A phenylalanine on the face of a helix, surrounded by polar and charged side chains, is the most distinctive feature of this site. The target is an OmpR/PhoB-type domain-containing protein from Gammaproteobacteria, and the design is a 66-residue minibinder. All structures and binding outcomes here come from computation, and none is measured.

Target sequence: MKYKFLDFEFDSSSLILTKNNNDIAIRHNEAKLLALMISQPERVFSKEDILAEVWQDKVVSEQAVFQNISHLRGLFGNTAIKTFSKRGYQWQLALQTNSEICTGAPTKINVIEKAPSKSAKQLSS

Starting binder: SYDEYYQIINQNADQLRAAGFSDDTLSWLRYAARELGRGSSNVDEDEESVFKKTIKRLMRYLRRLQ

This is the structural model for those sequences.
């Protein structure tokens, strides 16, 4: 799924980050952390949640969480991620996906016929 | 004093890397020092505790170099 925020575009399935069509170097675990947080932008992730989901219970200190969060703040700005003391971290920037311009529901018509639109169904069969 | 840690880390980055402080650790220490110096809530008590332990180790190393 592709997300847009600020001048960045991030593909959460490929973990590729770009800015103005230029690839931005990001480490695998940092990209996984970004993907996790933007997939649930209202959720407050504890350090334990992050360790379990990004490092999958590998032996890694909580300092790794601090390092990755600080690096994401360096990339996207200090206000991109909010710290809730004793609770964890929450994504703050507004997100766009490629589908939200007409998210949704612009056409129920689209569901039935001309899908023209969604050839996806046609193709997948 | 937090501003002092920020400057000390920047001034000694090569020596600190040679001593085994990773670039990730140094970058985080600079970030945390800046945020703590301005009273930001971005660094909470748990992170501040780890920062203080790490910065004590860093300062001990630098004093040995004199």
């Amino acid at each position: 799924m592709k997300y847009k925020f600020l001048d960045f575009e991030f593909d959460s399935s490929s973990l590729i980050l770009t800015k103005n069509n230029n690839d931005i170097a990001i480490r695998h675990n940092e990209a996984k952390l970004l993907a996790l947080m933007i997939s649930q932008p209202e959720r407050v992730f504890s350090k334990e949640d992050i360790l379990a989901e990004v490092w999958q219970d590998k032996v890694v200190s909580e300092q790794a969480v601090f390092q990755n969060i600080s690096h994401l703040r360096g990339l996207f700005g200090n206000t991109a991620i909010k710290t809730f003391s004793k609770r964890g971290y929450q994504w703050q920037l507004a997100l766009q996906t490629n589908s939200e311009i007409c998210t949704g529901a612009p056409t129920k018509i689209n569901v039935i016929e001309k899908a023209p639109s969604k050839s996806a169904k046609q193709l997948s069969s | 004093s937090y501003d002092e840690y920020y400057q000390i880390i920047n001034q000694n980055a090569d020596q600190l890397r040679a001593a085994g402080f990773s670039d990730d650790t140094l970058s985080w220490l600079r970030y945390a020092a800046r945020e703590l110096g301005r009273g930001s809530s971005n660094v909470d008590e748990d992170e501040e505790s780890v920062f203080k332990k790490t910065i004590k180790r860093l300062m001990r190393y630098l004093r040995r170099l004199q």

The phenylalanine is the target's Phe66. The binder meets it with Trp28 from helix 2 and with Glu47 and Val50 from helix 3, while the loop between those helices lies along the target's strand at Thr83. Every mutation is in the binder, and each variant is compared with its parent, the best design up to that point.

## Variant 1: loop amide and helix 3

Asn42Gln/Val50Met/Ile55Met alters the starting design. Loop residue Asn42 rests against the target's Arg73 and hydrogen-bonds to it and, through its own backbone, to Thr83. Val50 touches Phe66, and Ile55 has no lasting contact.

Predicted binding is essentially unchanged, so the parent stays. Gln42 keeps the old contacts and adds hydrogen bonds to the target's backbone at Asn78, Ile81 and Thr83, while Met50 still meets Phe66. Either the new bonds add little or the methionines offset them.

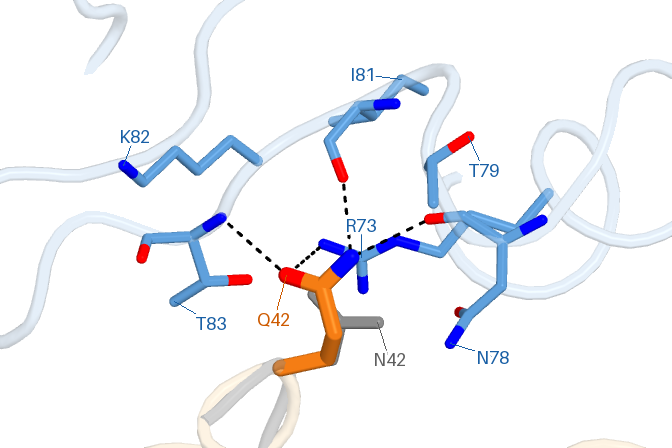
Asn42Gln near the target's Arg73, Asn78, Ile81 and Thr83, with the old side chain gray, the new one orange and target residues blue. Here and below, any dashes link polar atoms that lie close in one sampled model; a bond that most other predictions lack is treated as absent in the text.

## Variant 2: the tryptophan and three acids

Asp24Gln/Trp28Tyr/Asp46Phe/Glu47Ile spans helices 2 and 3. Asp24 and Asp46 form salt bridges with the target's Arg27 and Lys47, respectively. Trp28 lies against Gln63, Phe66 and Gln67, and the binder's Glu47 touches Phe66.

The result is a large predicted loss, with no reliable placement on the target. Neutral side chains cannot preserve the salt bridges, and tyrosine offers less surface than tryptophan, so several causes are plausible.

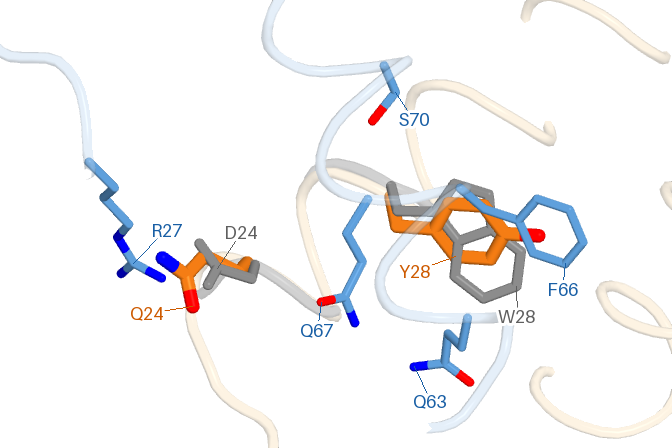
Trp28Tyr and Asp24Gln laid over the parent's pose, near the target's Arg27, Gln63, Phe66 and Gln67.

## Variant 3: positions 31 and 47

Tyr31Lys/Glu47Arg introduces two positive charges. Tyr31, in helix 2, sits against the target's Ser70 and Arg73 and hydrogen-bonds to Asn78, while Glu47 borders Phe66.

This variant is predicted to bind much more weakly, and its position becomes uncertain. Lysine gives up the flat ring and would bring like charge toward the target's Arg73, though the new arginine may be equally responsible.

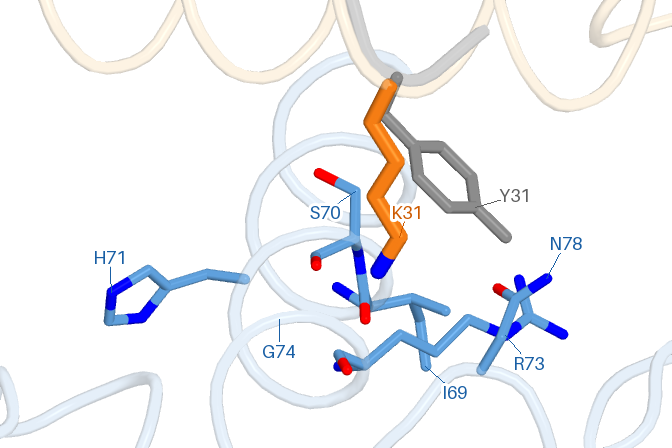
Tyr31Lys superimposed on the parent's pose, beside the target's Ser70, Arg73 and Asn78.

## Variant 4: polar side chains of helix 2

Asp24Leu/Thr25Asn/Glu35Ala/Glu47Met replaces the salt bridge to the target's Arg27, Thr25's hydrogen bonds to Gln63 and Gln67, Glu35's hydrogen bond to Asn78, and Glu47's contact with Phe66.

Predicted binding is sharply reduced, and no dependable complex emerges. Leucine and alanine side chains cannot hydrogen-bond, so helix 2 probably loses polar anchors at both ends of its contact face.

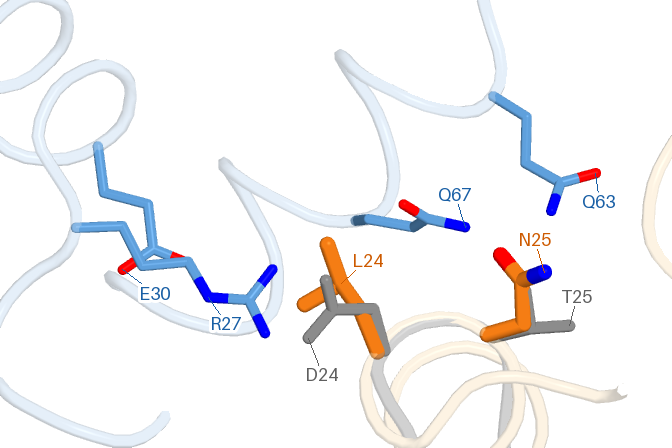
Asp24Leu and Thr25Asn on the parent's pose, with the target's Arg27, Glu30, Gln63 and Gln67.

## Variant 5: the loop amide in new company

Asp14Thr/Asn42Gln/Leu65Ala again lengthens the residue that meets the target's Arg73 and Thr83. Asp14 in helix 1 and Leu65 in helix 3 make no persistent contact.

The combination is predicted to be helpful and becomes the parent. Gln42 again reaches the target's backbone at Asn78, Ile81 and Thr83, which suits an amide able to both donate and accept hydrogen bonds. Yet the same bonds come without a predicted gain in variant 1, so Thr14 and Ala65, though off the interface, may share the credit.

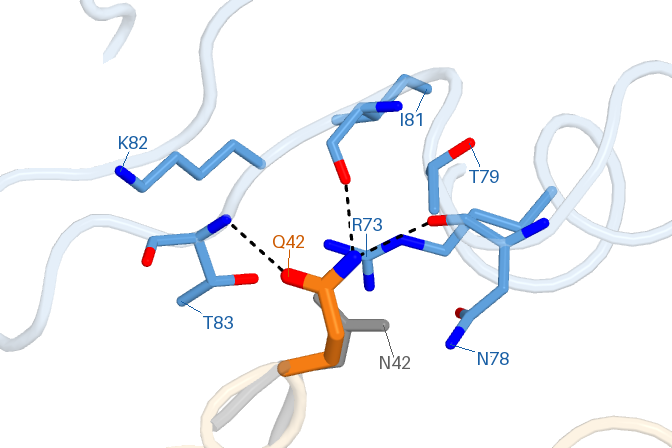
Asn42Gln among the target's Arg73, Asn78, Thr79, Ile81, Lys82 and Thr83.

## Variant 6: helix 2, loop and helix 3

Glu35Met/Gln42Asn/Glu47Gln/Val50Phe changes both partners of the target's Asn78, Glu35 and Gln42. It also changes Glu47, beside Phe66, and Val50, which in this parent touches Glu62 as well as Phe66.

The set is predicted to be very harmful, leaving the binding mode unresolved. Asn42 is accommodated in the starting design, so the reversion alone is an unlikely cause. The missing acids or crowding by the new phenylalanine could contribute.

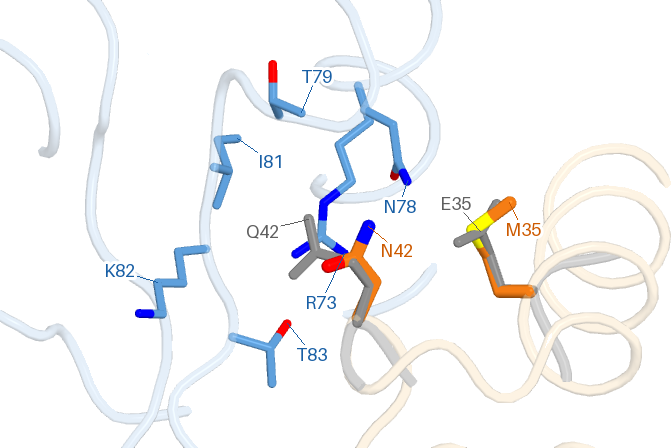
Gln42Asn and Glu35Met overlaid on the parent's pose, near the target's Arg73, Asn78 and Thr83.

## Variant 7: rings beside the phenylalanine

Trp28His/Glu47Tyr changes two neighbors of the target's Phe66, with Trp28 also covering Gln63 and Gln67.

The pair is predicted to bind far worse and cannot be placed with confidence. Histidine is smaller and more polar than tryptophan and probably covers this patch poorly, while tyrosine may not fit where glutamate does.

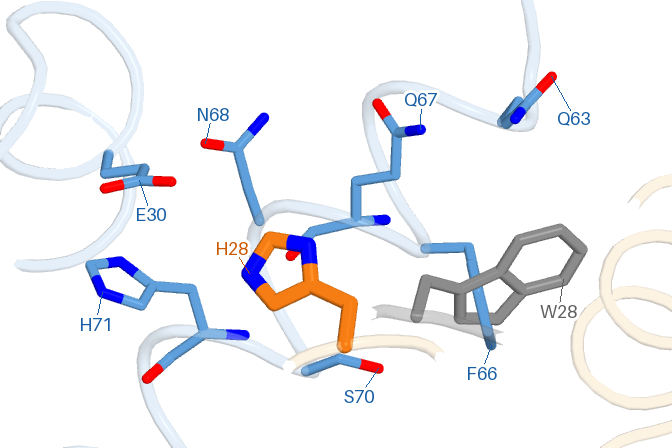
Trp28His with the target's Gln63, Phe66, Gln67 and neighboring residues.

## Variant 8: around the target's glutamines

Thr25Asn/Trp28Tyr/Ser41Val/Glu47Ser replaces Thr25 and Trp28, which both engage the target's Gln63 and Gln67. Trp28 and Glu47 contact Phe66, and loop residue Ser41 only grazes Thr83.

A large predicted loss follows, again without a trustworthy arrangement. Smaller side chains at 28 and 47 may leave Phe66 underpacked, although the four mutations cannot be separated.

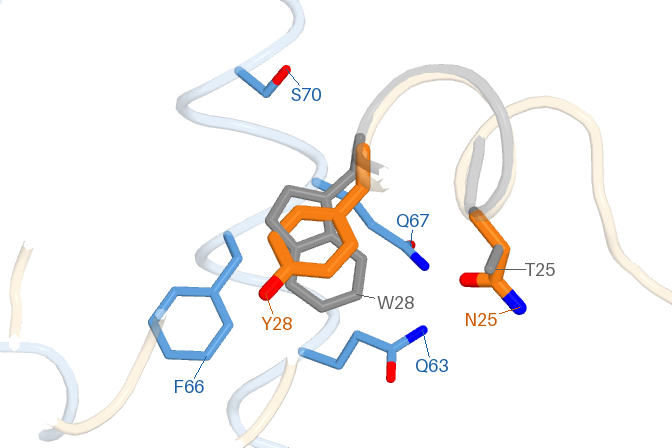
Trp28Tyr and Thr25Asn set on the parent's pose, facing the target's Gln63, Phe66, Gln67 and Ser70.

## Variant 9: helices 1 and 3

In Ile9Val/Gln15Leu/Thr54Val/Lys56Arg, only Thr54 has any contact, a marginal one with the target's Gln63.

This variant is predicted to bind more tightly, and all four mutations carry forward. Val54 brushes Gln63 just as lightly, and the others stay clear of the target. The contacts do not explain the result, though better packing within the binder is possible.

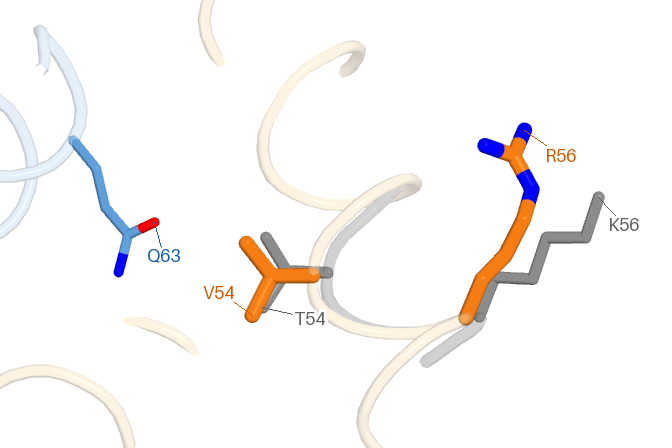
Thr54Val and Lys56Arg, shown with the target's Gln63.

## Variant 10: one more carbon at two loop positions

Ser41Thr/Asp44Glu makes two conservative changes. Ser41 skims the target's Thr83, and Asp44 rests on Thr83 and Ser85.

Predicted binding is greatly reduced. Thr41 remains marginal, while Glu44 adds hydrogen bonds to the target's Ser85 and the backbone of Lys86. Gln42 gains contact with Thr83, and Val50 with Gln63. However, Tyr31 and Gln42 lose their hydrogen bonds to Asn78, and Gln42 no longer lies against Arg73. The altered loop seems to shift the binder, trading the Asn78 network for less useful contacts.

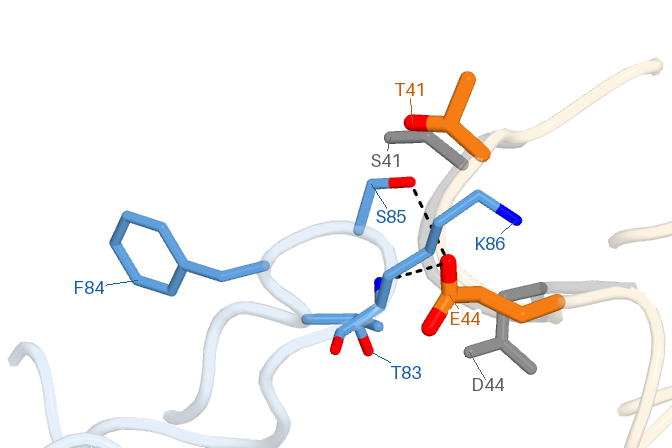
Asp44Glu and Ser41Thr along the target's Thr83, Phe84, Ser85 and Lys86.

## Variant 11: the acidic cluster

Asp44Tyr/Asp46Leu/Glu47Thr neutralizes three neighboring acids. Asp44 contacts the target's Thr83 and Ser85, Asp46 pairs with Lys47, and the binder's Glu47 meets Phe66.

These mutations are predicted to be strongly harmful, and the docking becomes unreliable. Negative charge probably suits this region, given the target's nearby Lys47 and Lys86, and tyrosine may be too bulky for the loop.

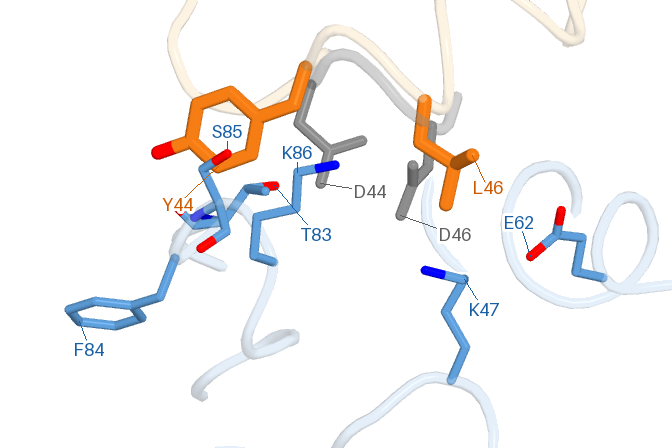
Asp44Tyr and Asp46Leu laid over the parent's pose, near the target's Lys47, Thr83, Ser85 and Lys86.

## Variant 12: a hydroxyl and a carboxylate

Tyr31Phe/Glu35Gln changes chemistry while largely preserving shape. In this parent, Tyr31 lies against the target's Ser70, Arg73 and Asn78 and hydrogen-bonds to the latter two. Glu35 also hydrogen-bonds to Asn78.

The variant is predicted to bind much worse. Phe31 still rests on Ser70 and Arg73 but has no hydroxyl for hydrogen bonding, and Gln35 hardly reaches Asn78. Shape alone appears insufficient here, though the two mutations' shares are unknown.

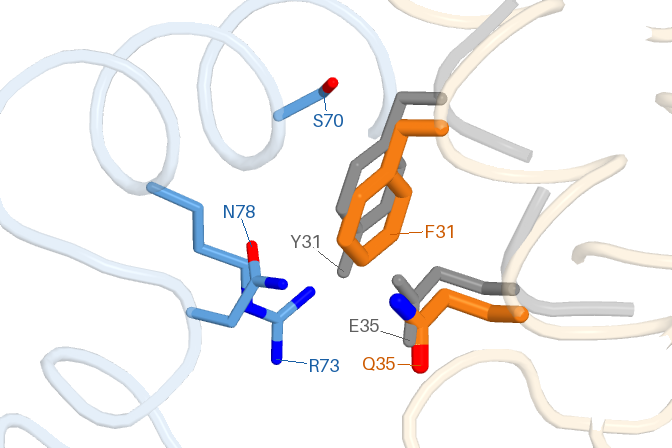
Tyr31Phe and Glu35Gln beside the target's Ser70, Arg73 and Asn78.

## Variant 13: arginine in the loop

Gln42Arg/Val54Ala replaces the amide that links the target's Arg73 to the backbone at Asn78, Ile81 and Thr83, and trims Val54 at the fringe of Gln63.

The predicted loss is large, with no well-defined complex. An arginine side chain cannot accept hydrogen bonds and would face the positive Arg73, making it the likelier cause, though Ala54 may contribute.

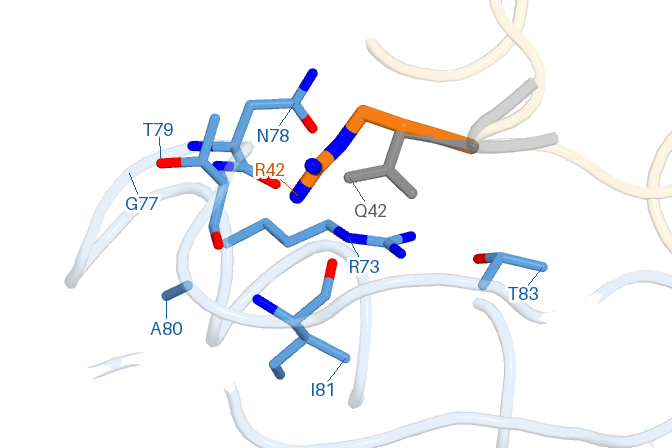
Gln42Arg on the parent's pose, among the target's Arg73, Asn78, Ile81 and Thr83.

## Variant 14: tyrosine in the loop

Gln42Tyr/Asp46Lys/Glu47Thr changes the loop's partner for the target's Arg73, reverses the charge paired with the target's Lys47, and shortens a side chain touching Phe66.

Predicted binding drops steeply, and the binder's placement is unclear. Lysine facing lysine should repel, and a rigid ring is unlikely to reproduce glutamine's bonds to the target's backbone.

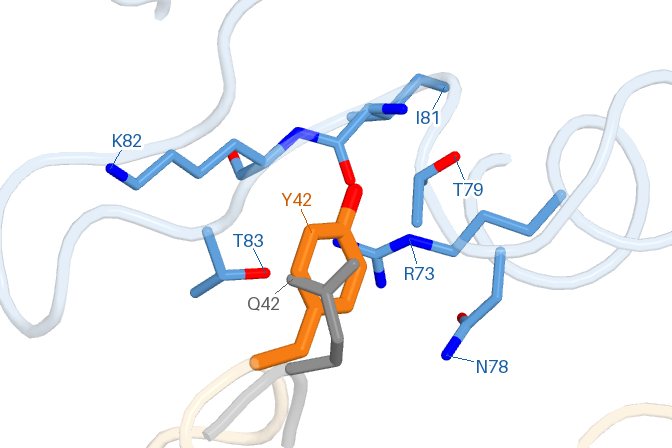
Gln42Tyr superimposed on the parent's pose, near the target's Arg73, Asn78, Ile81 and Thr83.

## Variant 15: isoleucine and glycine

Gln42Ile/Val50Gly replaces the amide bonded to the target's Arg73 and nearby backbone, along with the valine against Phe66.

The pair is predicted to bind far more weakly and finds no convincing position. Isoleucine's side chain cannot satisfy those polar groups, while glycine removes hydrophobic contact and tends to destabilize helices. Either could be enough.

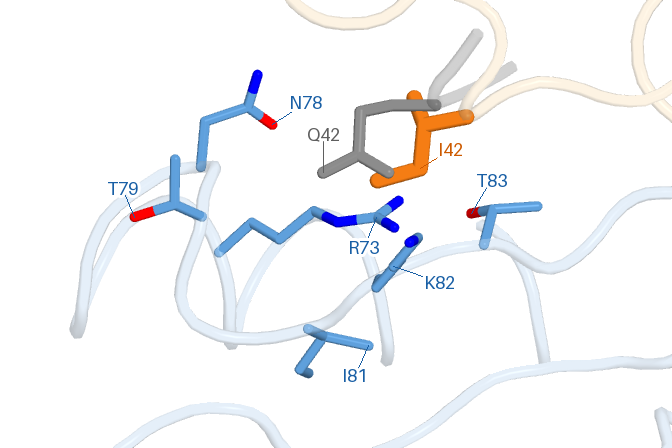
Gln42Ile overlaid on the parent's pose, with the target's Arg73, Asn78, Ile81 and Thr83.

## Variant 16: helix 1

Asp3Ala/Asn10Ser changes two residues with no sustained contact with the target.

Predicted binding is improved, and both mutations are kept. Neither new residue engages the target, so contacts offer no explanation. Alanine's preference for helices may help the fold.

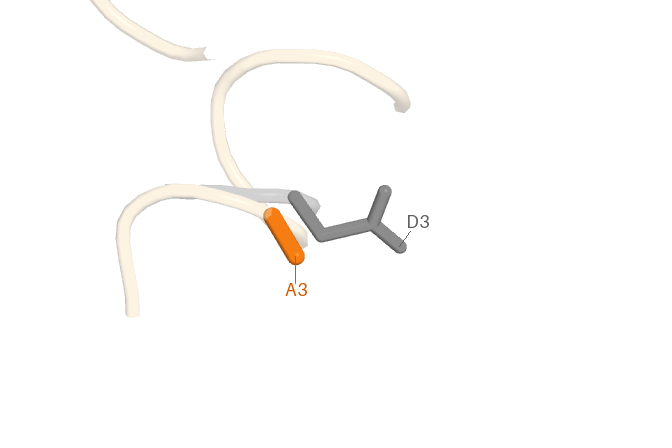
Asp3Ala, with no target residue close enough to be drawn.

## The resulting design

Variant 16 is the best overall, combining its own mutations with those of variants 5 and 9. It is predicted to bind far better than the starting design, with a confidently modelled interface.

Final binder: SYAEYYQIVSQNATLLRAAGFSDDTLSWLRYAARELGRGSSQVDEDEESVFKKVIRRLMRYLRRAQ

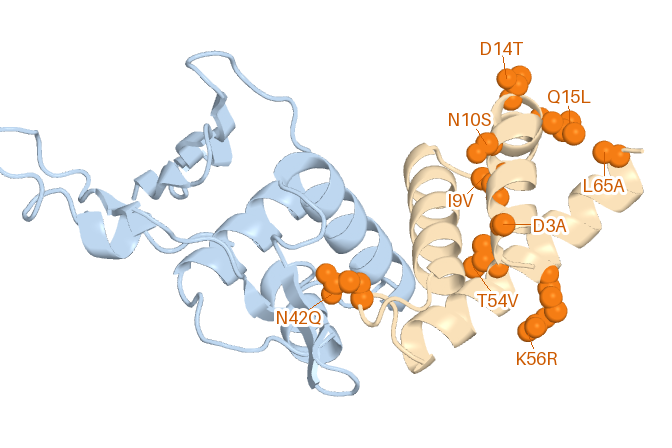
The final complex, with the target pale blue, the binder pale orange and side chains that differ from the start as orange spheres.

## What the target wants

Around the target's Phe66, the predictions favor a broad aromatic at binder position 28, glutamate at 47 and a hydrophobic side chain at 50, where methionine also appears tolerated. Every variant replacing Glu47 shows a large predicted loss, but none changes it alone.

At the target's Arg73 and Asn78, they favor precise hydrogen bonding from the binder's Tyr31, Glu35 and an amide at 42, with glutamine reaching the target's backbone. Thr25 serves the target's Gln63 and Gln67, and the short Asp44 fits against Thr83 and Ser85. Asp24 and Asp46 complement the target's Arg27 and Lys47, although Asp24 also sits close to the like-charged Glu30 of the target.

The predictions argue against positive charge facing the target's basic residues, smaller rings at 28, loss of the polar groups around Asn78 and extra bulk at 41 and 44, though all this evidence comes from combined mutations. Each predicted gain preserves the existing interface and includes changes away from it, so the results favor keeping this binding face and refining the helices that support it.